A tryptophan on a strand near the N-terminus is the most distinctive residue of this site on UPF0235 protein A4S15_08215, from Rhizobiales bacterium UBA3134. The strand runs into a loop, and a helix beginning with a pair of prolines lies nearby. A 72-residue minibinder was set against this surface through two of its helices. All structures and effects described here are computed predictions, unverified by experiment.

Target sequence: MQNAWNVTADGVRLAVRLTPKADRDAIGGIIAGDGGHMQKVRVRAAPEDGKANDALLRLLAEALALPRRCFDLAQGASSRRKLVDIAGDPPAILSALEHLKVPRS

Starting binder: MSEEEIERDFIRRMRRAQRLLEAVTALAEEAAARGLSEDERRQFQQQFENIEQIMRDAIERYRRLRRERLGQ

Backbone model:
Amino acid sequence: MQNAWNVTADGVRLAVRLTPKADRDAIGGIIAGDGGHMQKVRVRAAPEDGKANDALLRLLAEALALPRRCFDLAQGASSRRKLVDIAGDPPAILSALEHLKVPRS
Amino acid sequence: MSEEEIERDFIRRMRRAQRLLEAVTALAEEAAARGLSEDERRQFQQQFENIEQIMRDAIERYRRLRRERLGQ
Repeated sequence: MQNAWNVTADGVRLAVRLTPKADRDAIGGIIAGDGGHMQKVRVRAAPEDGKANDALLRLLAEALALPRRCFDLAQGASSRRKLVDIAGDPPAILSALEHLKVPRS
Repeated sequence: MSEEEIERDFIRRMRRAQRLLEAVTALAEEAAARGLSEDERRQFQQQFENIEQIMRDAIERYRRLRRERLGQ
């Protein structure tokens, strides 16, 4: 089982490959990248002016059932490859991330 | 920070690290029951190393705060 996350002192850091301007908002599977595995995410929002980044964080918050304020973009504001910090109790975050690993078609 | 606040901060950080260790250990045991690939083993190894660093950082933070409080 491949994981796109690393534990941190304040929670979990998730590696994401973001596709903006998609036909729908969706969380996909996990893919291999140069620095490890990444969670695929698609958003309808345009990439300009942080719109796709905001949509990404909202979608993750909804999917993980965690407050939006727990999510922050740690790296990759101008890149498809992003690191998202998820603040909170790590066991709860990891449990939520395990449920994401079963993508729906 | 008071001495009591410094102690509570340290205990909180160490308890958080212990809960994380338990959670990652449980995931690693589940994965091992299915057979760990080399990549999975490295990924879990990295998480255990990260947890060790979190604990070390908490200890260093505690020692620094105590020195600043006591040593002025």

Each round mutated the best design so far, and mutations were carried forward only when the variant improved on it.

## Round 1: R19K+L27Y

On the binder's first helix, Arg19 formed a salt bridge with the target's Asp89, while Leu27 lay against Trp5, Leu94 and Glu98. With R19K+L27Y, the complex was predicted to form far less readily. Neither new residue held a steady contact. Lysine kept the charge but may have lacked arginine's reach, and tyrosine may have been too large or polar; their effects could not be separated.

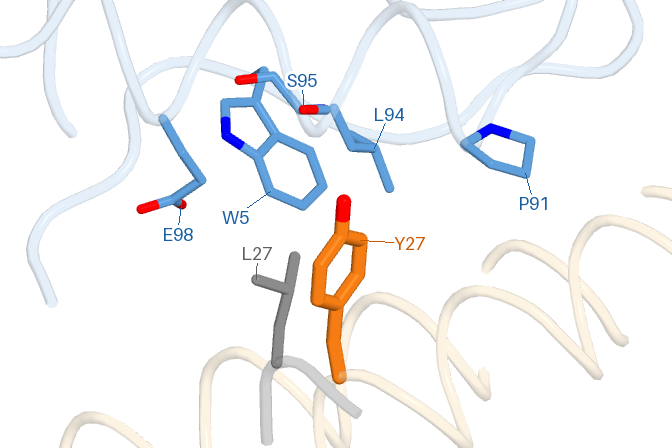
L27Y beside the target's Trp5, Leu94 and Glu98, with the old side chain gray, the new one orange and target residues blue. In every panel, a dashed line is a polar contact in that particular model; only those that persist from model to model count as bonds in the text.

## Round 2: Q47K+I54F

On the second helix, Gln47 rested on the target's Trp5 and Asn6 and hydrogen-bonded to Asn6 and the Val7 backbone. Ile54 covered Thr8 and Ala9. The Q47K+I54F variant performed far worse in the model than the starting design. No reliable binding arrangement emerged. Lysine cannot both donate and accept hydrogen bonds as glutamine does, and phenylalanine is bulkier than isoleucine, so either could have disturbed the fit.

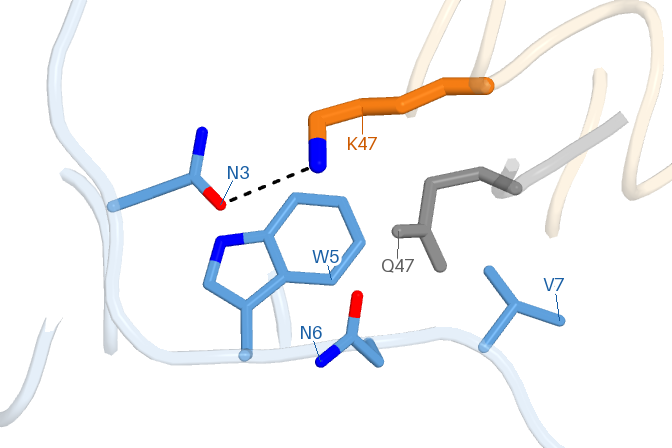
Q47K with the target's Asn3, Trp5, Asn6 and Val7.

## Round 3: A23M+I54T

The binder's small Ala23 sat against the target's Pro91, and Ile54 against Thr8 and Ala9. Introducing A23M+I54T sharply lowered the predicted affinity. The model could not place this binder with confidence. Methionine may have crowded the proline, or threonine may have offered the strand too little nonpolar surface.

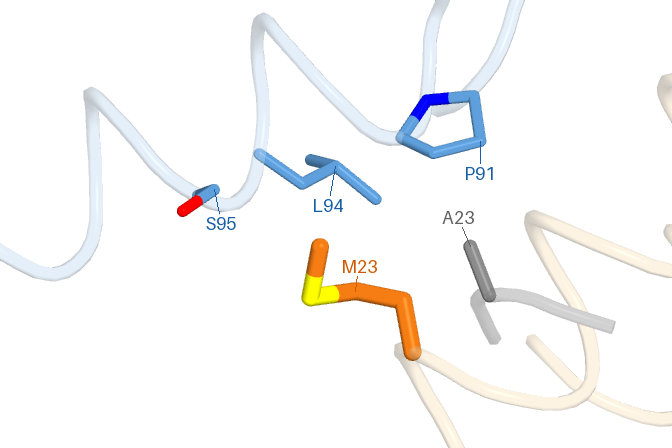
A23M near the target's Pro91, Leu94 and Ser95.

## Round 4: I51M

Ile51, on the binder's second helix, only grazed the target's Val7. After I51M, the complex was expected to form less readily. Methionine grazed Val7 just as lightly, so the contacts did not explain the loss.

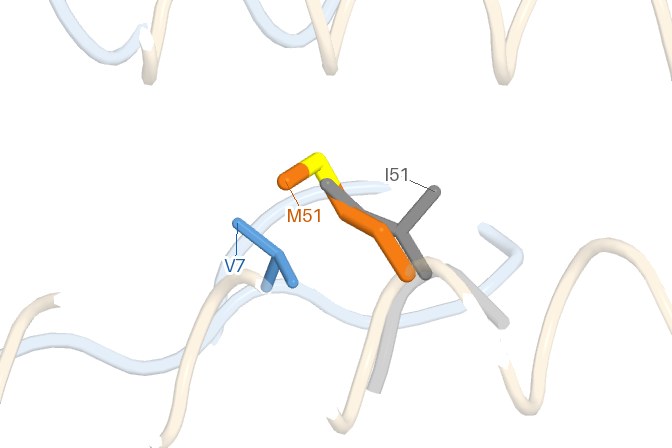
I51M beside the target's Val7.

## Round 5: R16K+D39S

The binder's Arg16 hydrogen-bonded to the backbone of the target's Ala9, Asp10 and Gly88 and leaned on Pro90, while Asp39 brushed Gln2. The R16K+D39S variant was predicted to perform on par with the starting design, which was retained. Lys16 kept only the Pro90 contact, and Ser39 hydrogen-bonded to Gln2. Either arginine's backbone bonds were worth little, or the new bond made up for them.

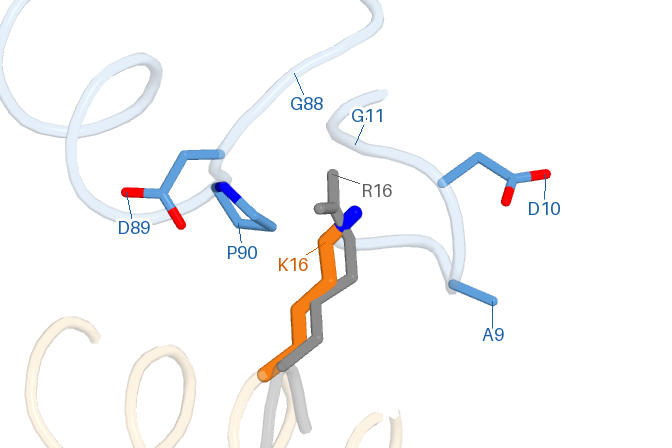
R16K among the target's Ala9, Asp10, Gly88 and Pro90.

## Round 6: L20I+A31R

On the binder's first helix, Leu20 lay against the target's Val7 and Pro90, whereas Ala31 had no lasting contact. Introducing L20I+A31R raised the predicted affinity, and both mutations were carried forward.

Ile20 kept leucine's partners. Arg31 formed a salt bridge with Glu98 and hydrogen bonds to Asn3 and the Met1 backbone, although it came close to the like-charged Lys101. Elsewhere, the binder's Asn50 gained a hydrogen bond to Asn6, and its Leu27 lost touch with Leu94. Arginine's reach to previously unused polar partners was a plausible source of the gain, but it was not tested alone.

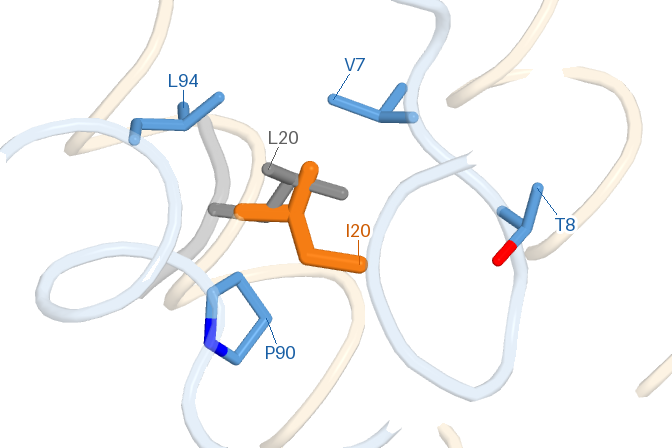
L20I with the target's Val7, Thr8, Pro90 and Leu94.

## Round 7: N50W

The binder's Asn50 now hydrogen-bonded to the target's Asn6. With N50W, the complex was predicted to form far less readily. No dependable model of it was obtained. The large indole ring probably could not fit where a compact amide had met the strand.

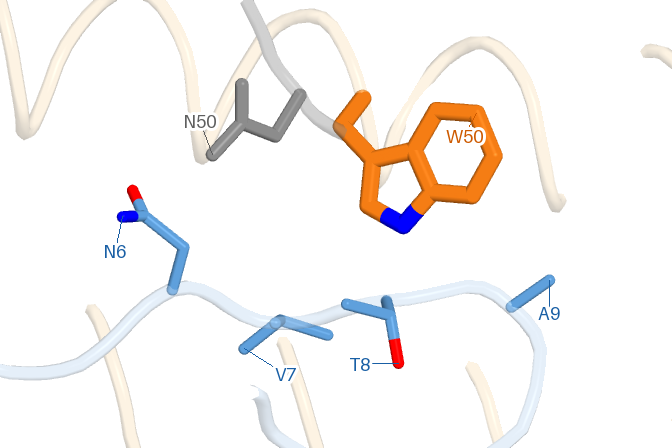
N50W along the target's Asn6, Val7, Thr8 and Ala9.

## Round 8: R19M+L27F

The binder's Arg19 still paired with the target's Asp89, and Leu27 touched Trp5 and Glu98. In the model, R19M+L27F performed worse than the best design so far. Phe27 preserved leucine's contacts, but the uncharged Met19 only skimmed Asp89, and the binder's Arg31 lost its bond to Asn3. The missing salt bridge was a likely contributor, as in round 1, though position 27 changed both times.

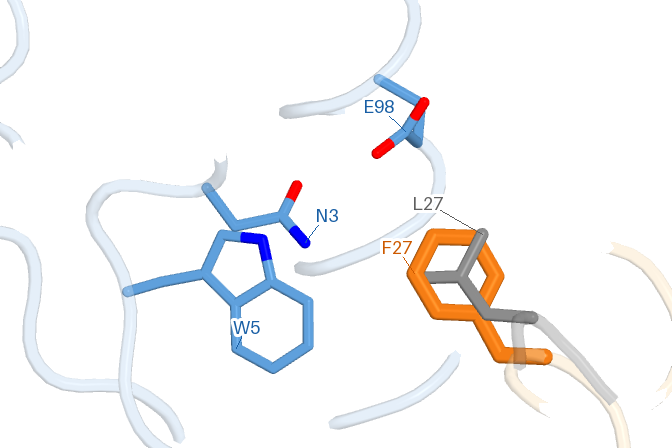
L27F beside the target's Asn3, Trp5 and Glu98.

## Round 9: R16K+Q43A

The binder's Arg16 bonded to the target's backbone at Ala9, Asp10 and Gly88 and rested on Asp10 and Pro90. Gln43 lay against Asn3, hydrogen-bonding to its backbone and to His37. Introducing R16K+Q43A left the predicted affinity about the same, and the pair was not kept. Lys16 retained the Ala9 bond and the Pro90 contact, while Ala43 scarcely reached Asn3. The lost hydrogen bonds apparently added little, perhaps because water could satisfy the same groups.

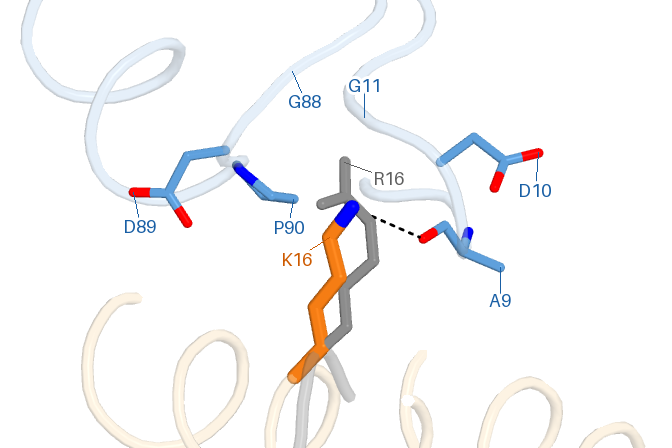
R16K with the target's Ala9, Asp10, Gly88 and Pro90.

## Round 10: R31W+Q47S

The binder's Arg31 engaged the target's Met1, Asn3 and Glu98, and Gln47 engaged the strand from Trp5 to Val7. After R31W+Q47S, the complex was expected to form far less readily. Its arrangement became uncertain. Tryptophan could not supply a salt bridge and serine was probably too short to replace glutamine, but the loss could not be assigned to either alone.

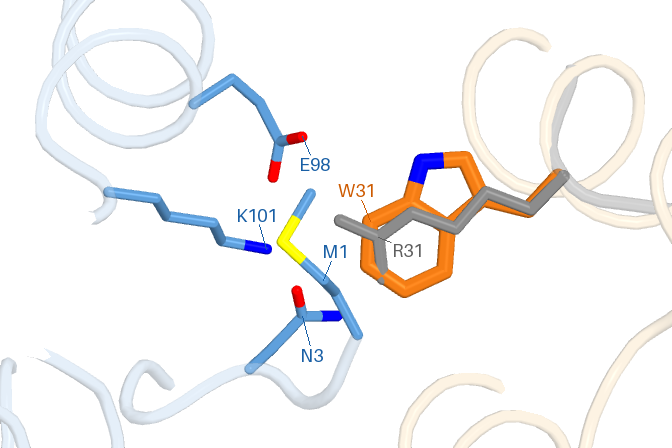
R31W, with the variant laid onto the earlier design's pose, near the target's Met1, Asn3, Glu98 and Lys101.

## Round 11: I20L+Q46N

The binder's Ile20 contacted the target's Val7 and Pro90, and Gln46 lay at the fringe of Asn6. The I20L+Q46N variant was predicted to perform worse than the best design so far. Leu20 kept the same partners, but the shorter Asn46 made no steady contact. The binder's Arg16 also left Pro90, and its Asn50 lost the bond to Asn6, suggesting that these conservative changes had shifted their neighbors.

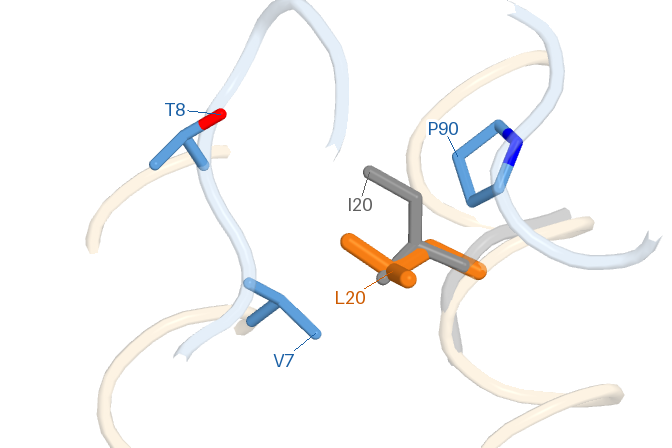
I20L beside the target's Val7, Thr8 and Pro90.

## Round 12: A23V

The methyl group of the binder's Ala23 met the target's Pro91. Introducing A23V lowered the computed affinity. Valine still touched Pro91, but farther along the helix Arg31 lost its bond to the target's Asn3 and moved away from Lys101. The branched side chain may have nudged the helix out of position.

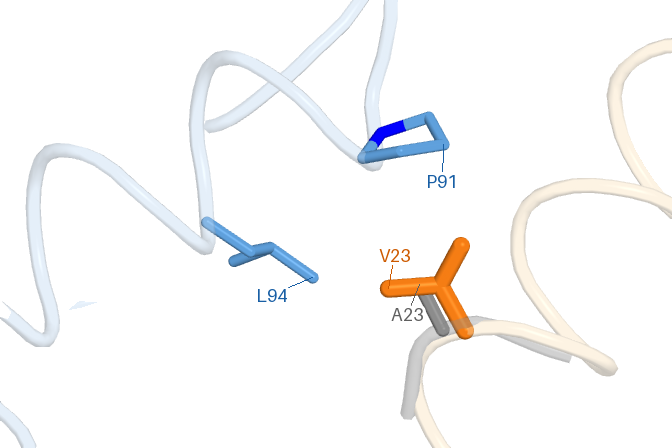
A23V against the target's Pro91 and Leu94.

## Round 13: I54L

The binder's Ile54 covered the target's Thr8 and Ala9, where the strand becomes a loop. With I54L, the complex was predicted to form far less readily. Leucine touched the same residues, leaving so large a loss unexplained by the contacts. Since variants carrying phenylalanine or threonine here also fared badly, isoleucine's particular combination of shape and nonpolar bulk may have mattered.

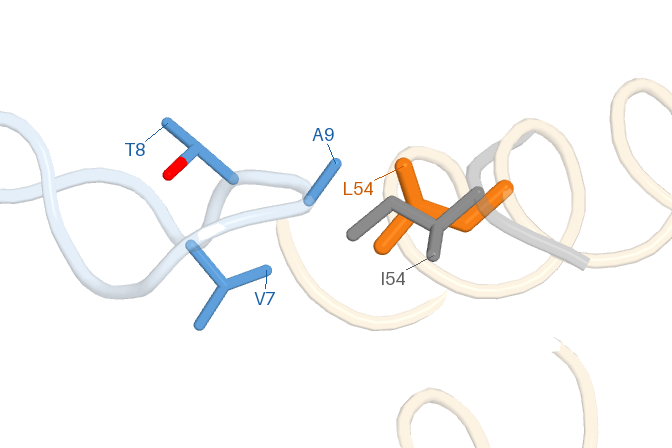
I54L with the target's Val7, Thr8 and Ala9.

## Round 14: Q43F

The binder's Gln43 rested on the target's Asn3 and hydrogen-bonded to its backbone and to His37. The Q43F variant performed better in the model than the best design so far and took its place.

Phenylalanine gave up those hydrogen bonds and lay against both Asn3 and Trp5, while the binder's Glu40 lost its bond to the Met1 backbone. Covering the tryptophan with an aromatic ring probably outweighed these losses. This agreed with round 9, in which glutamine's bonds had seemed dispensable.

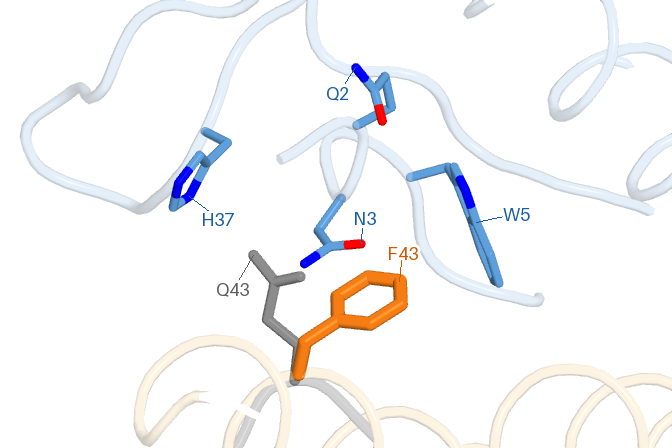
Q43F among the target's Asn3, Trp5 and His37.

## Round 15: A23M+F43H

The binder's Ala23 met the target's Pro91, and Phe43 covered Asn3 and Trp5. Introducing A23M+F43H lowered the predicted affinity. Met23 reached Leu94 as well as Pro91, and His43 kept phenylalanine's partners while bonding to the Trp5 backbone. The binder's Asp39 and Gln47 gained contact with His37 and Asn6, respectively, but Gln47 lost a bond to the Trp5 backbone and Arg31 its bond to Asn3. Crowding at position 23 or the more polar ring at 43 may have outweighed the additions.

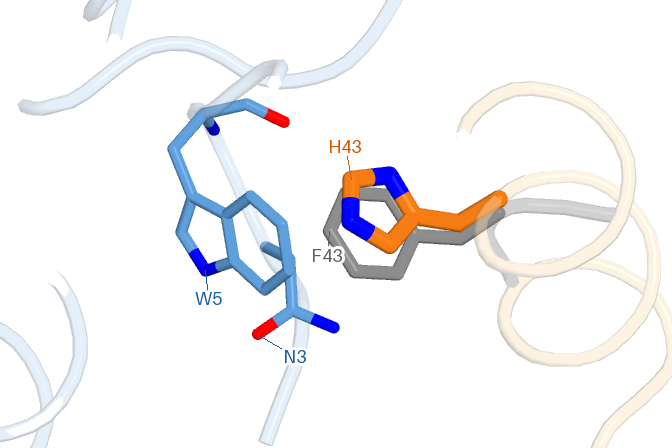
F43H beside the target's Asn3 and Trp5.

## Round 16: R16F+E68A

The binder's Arg16 bonded to the target's backbone at Ala9, Asp10 and Gly88 and touched Pro90, while Glu68 had no stable contact. With R16F+E68A, the complex was predicted to form more readily, and both mutations were carried forward.

Phe16 settled against Ala9, Asp10, Gly11, Gly88 and Pro90. The binder's Arg19 now also lay on Pro90 and Pro91, and Ala23 reached Pro90, although Gln47 lost its bond to the Trp5 backbone. Glycines leave the main chain exposed, and a flat ring can lie close against such a surface. This was the likelier cause, since Ala68 remained out of contact, but the mutations were not tested separately.

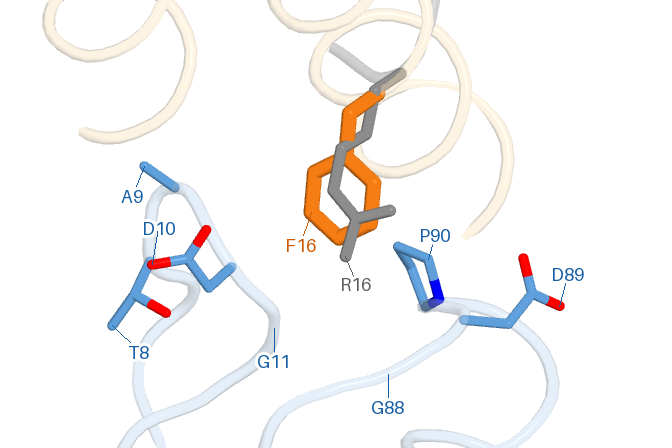
R16F with the target's Ala9, Asp10, Gly11, Gly88 and Pro90.

## Round 17: F16Y+I20Y

The binder's Phe16 lay across the target's loops and Pro90, one helical turn from Ile20 on Val7 and Pro90. The F16Y+I20Y variant was predicted to perform far worse than the best design so far.

Tyr16 bonded to the Asp10 and Gly11 backbone but no longer lay against the glycines. Tyr20 extended to Gly11 and Val12, also bonding to the Gly11 backbone. The binder's Asn50 gained a bond to the Val7 backbone, while Arg31 lost its bond to Asn3. Adjacent tyrosines may have overfilled the space, and their hydroxyls may not have repaid the cost of leaving water.

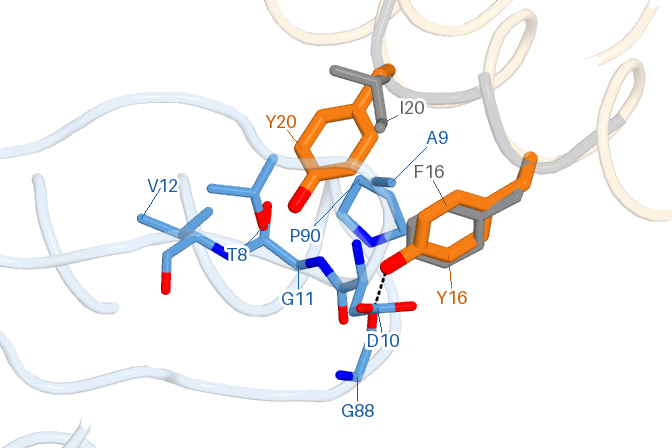
F16Y+I20Y with the target's Ala9, Asp10, Gly11, Val12 and Pro90.

## Round 18: I20L

The binder's Ile20 still sat against the target's Val7 and Pro90. Introducing I20L kept the predicted affinity about level, and isoleucine was retained. Leucine made the same contacts, though the binder's Phe16 lost touch with Gly88. Either isomer seemed to suit this spot. That pointed toward A31R in round 6 and Q46N in round 11 as the influential mutations, although the surrounding design had since changed.

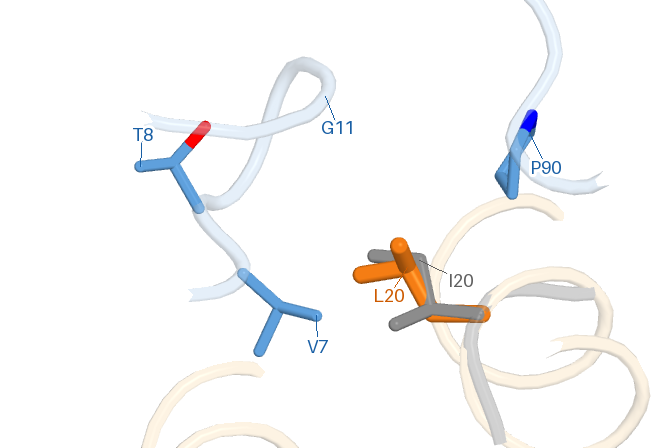
I20L among the target's Val7, Thr8, Gly11 and Pro90.

## Round 19: R19N+F43L

The binder's Arg19 paired with the target's Asp89 and lay along Pro90 and Pro91, while Phe43 covered Asn3 and Trp5. After R19N+F43L, the complex was expected to form far less readily. Asn19 only brushed Pro91, and Leu43 kept Asn3 but lost Trp5. The binder's Phe16 also slipped off Gly11 and Gly88, and Ala23 off Pro90. The smaller side chains probably loosened both helices' hold, in unknown proportion.

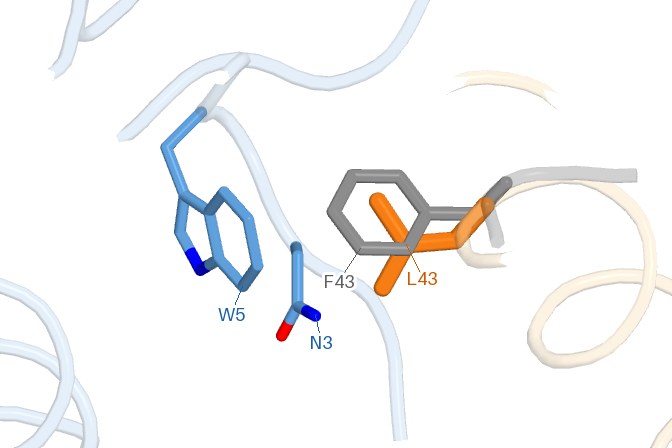
F43L beside the target's Asn3 and Trp5.

## The design and its site

The best design overall came from round 16 and carried R16F+L20I+A31R+Q43F+E68A. It was predicted to be far better than the starting binder, and its interface was modelled with confidence.

Final binder: MSEEEIERDFIRRMRFAQRILEAVTALAEERAARGLSEDERRFFQQQFENIEQIMRDAIERYRRLRRARLGQ

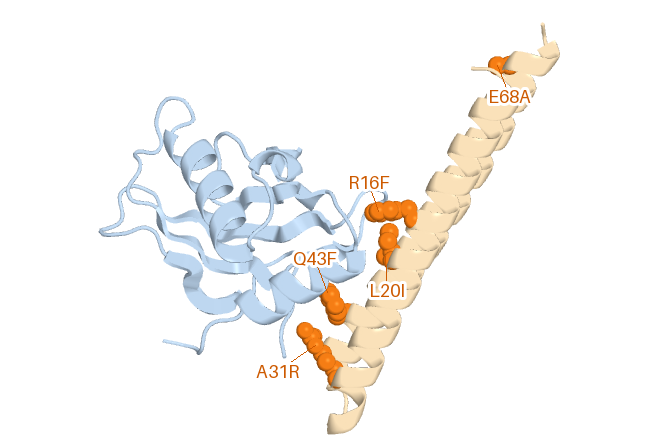
The whole final complex, with the target pale blue, the binder pale orange and the side chains that differ from the start as orange spheres.

On the binder's first helix, the predictions favored phenylalanine at position 16, against the target's glycines and Pro90, with isoleucine or leucine at 20 on Val7 and Pro90. Position 23 did best as a small alanine facing Pro91, and 27 as leucine beside Trp5. Arginines at 19 and 31 suited the target's acidic Asp89 and Glu98. Most of these preferences rested on paired mutations.

On the second helix, the predictions favored phenylalanine at 43 over the target's Trp5, the amides of Gln47 and Asn50 along the strand at Asn6, and isoleucine at 51 and 54 near Val7 to Ala9. They argued against added bulk at 23 or 50, paired tyrosines at 16 and 20, and replacing Arg19, Gln47 or Ile54. In the model, this target rewarded well-fitted nonpolar surfaces flanked by salt bridges, and extra hydrogen bonds did not make up for a poorer fit.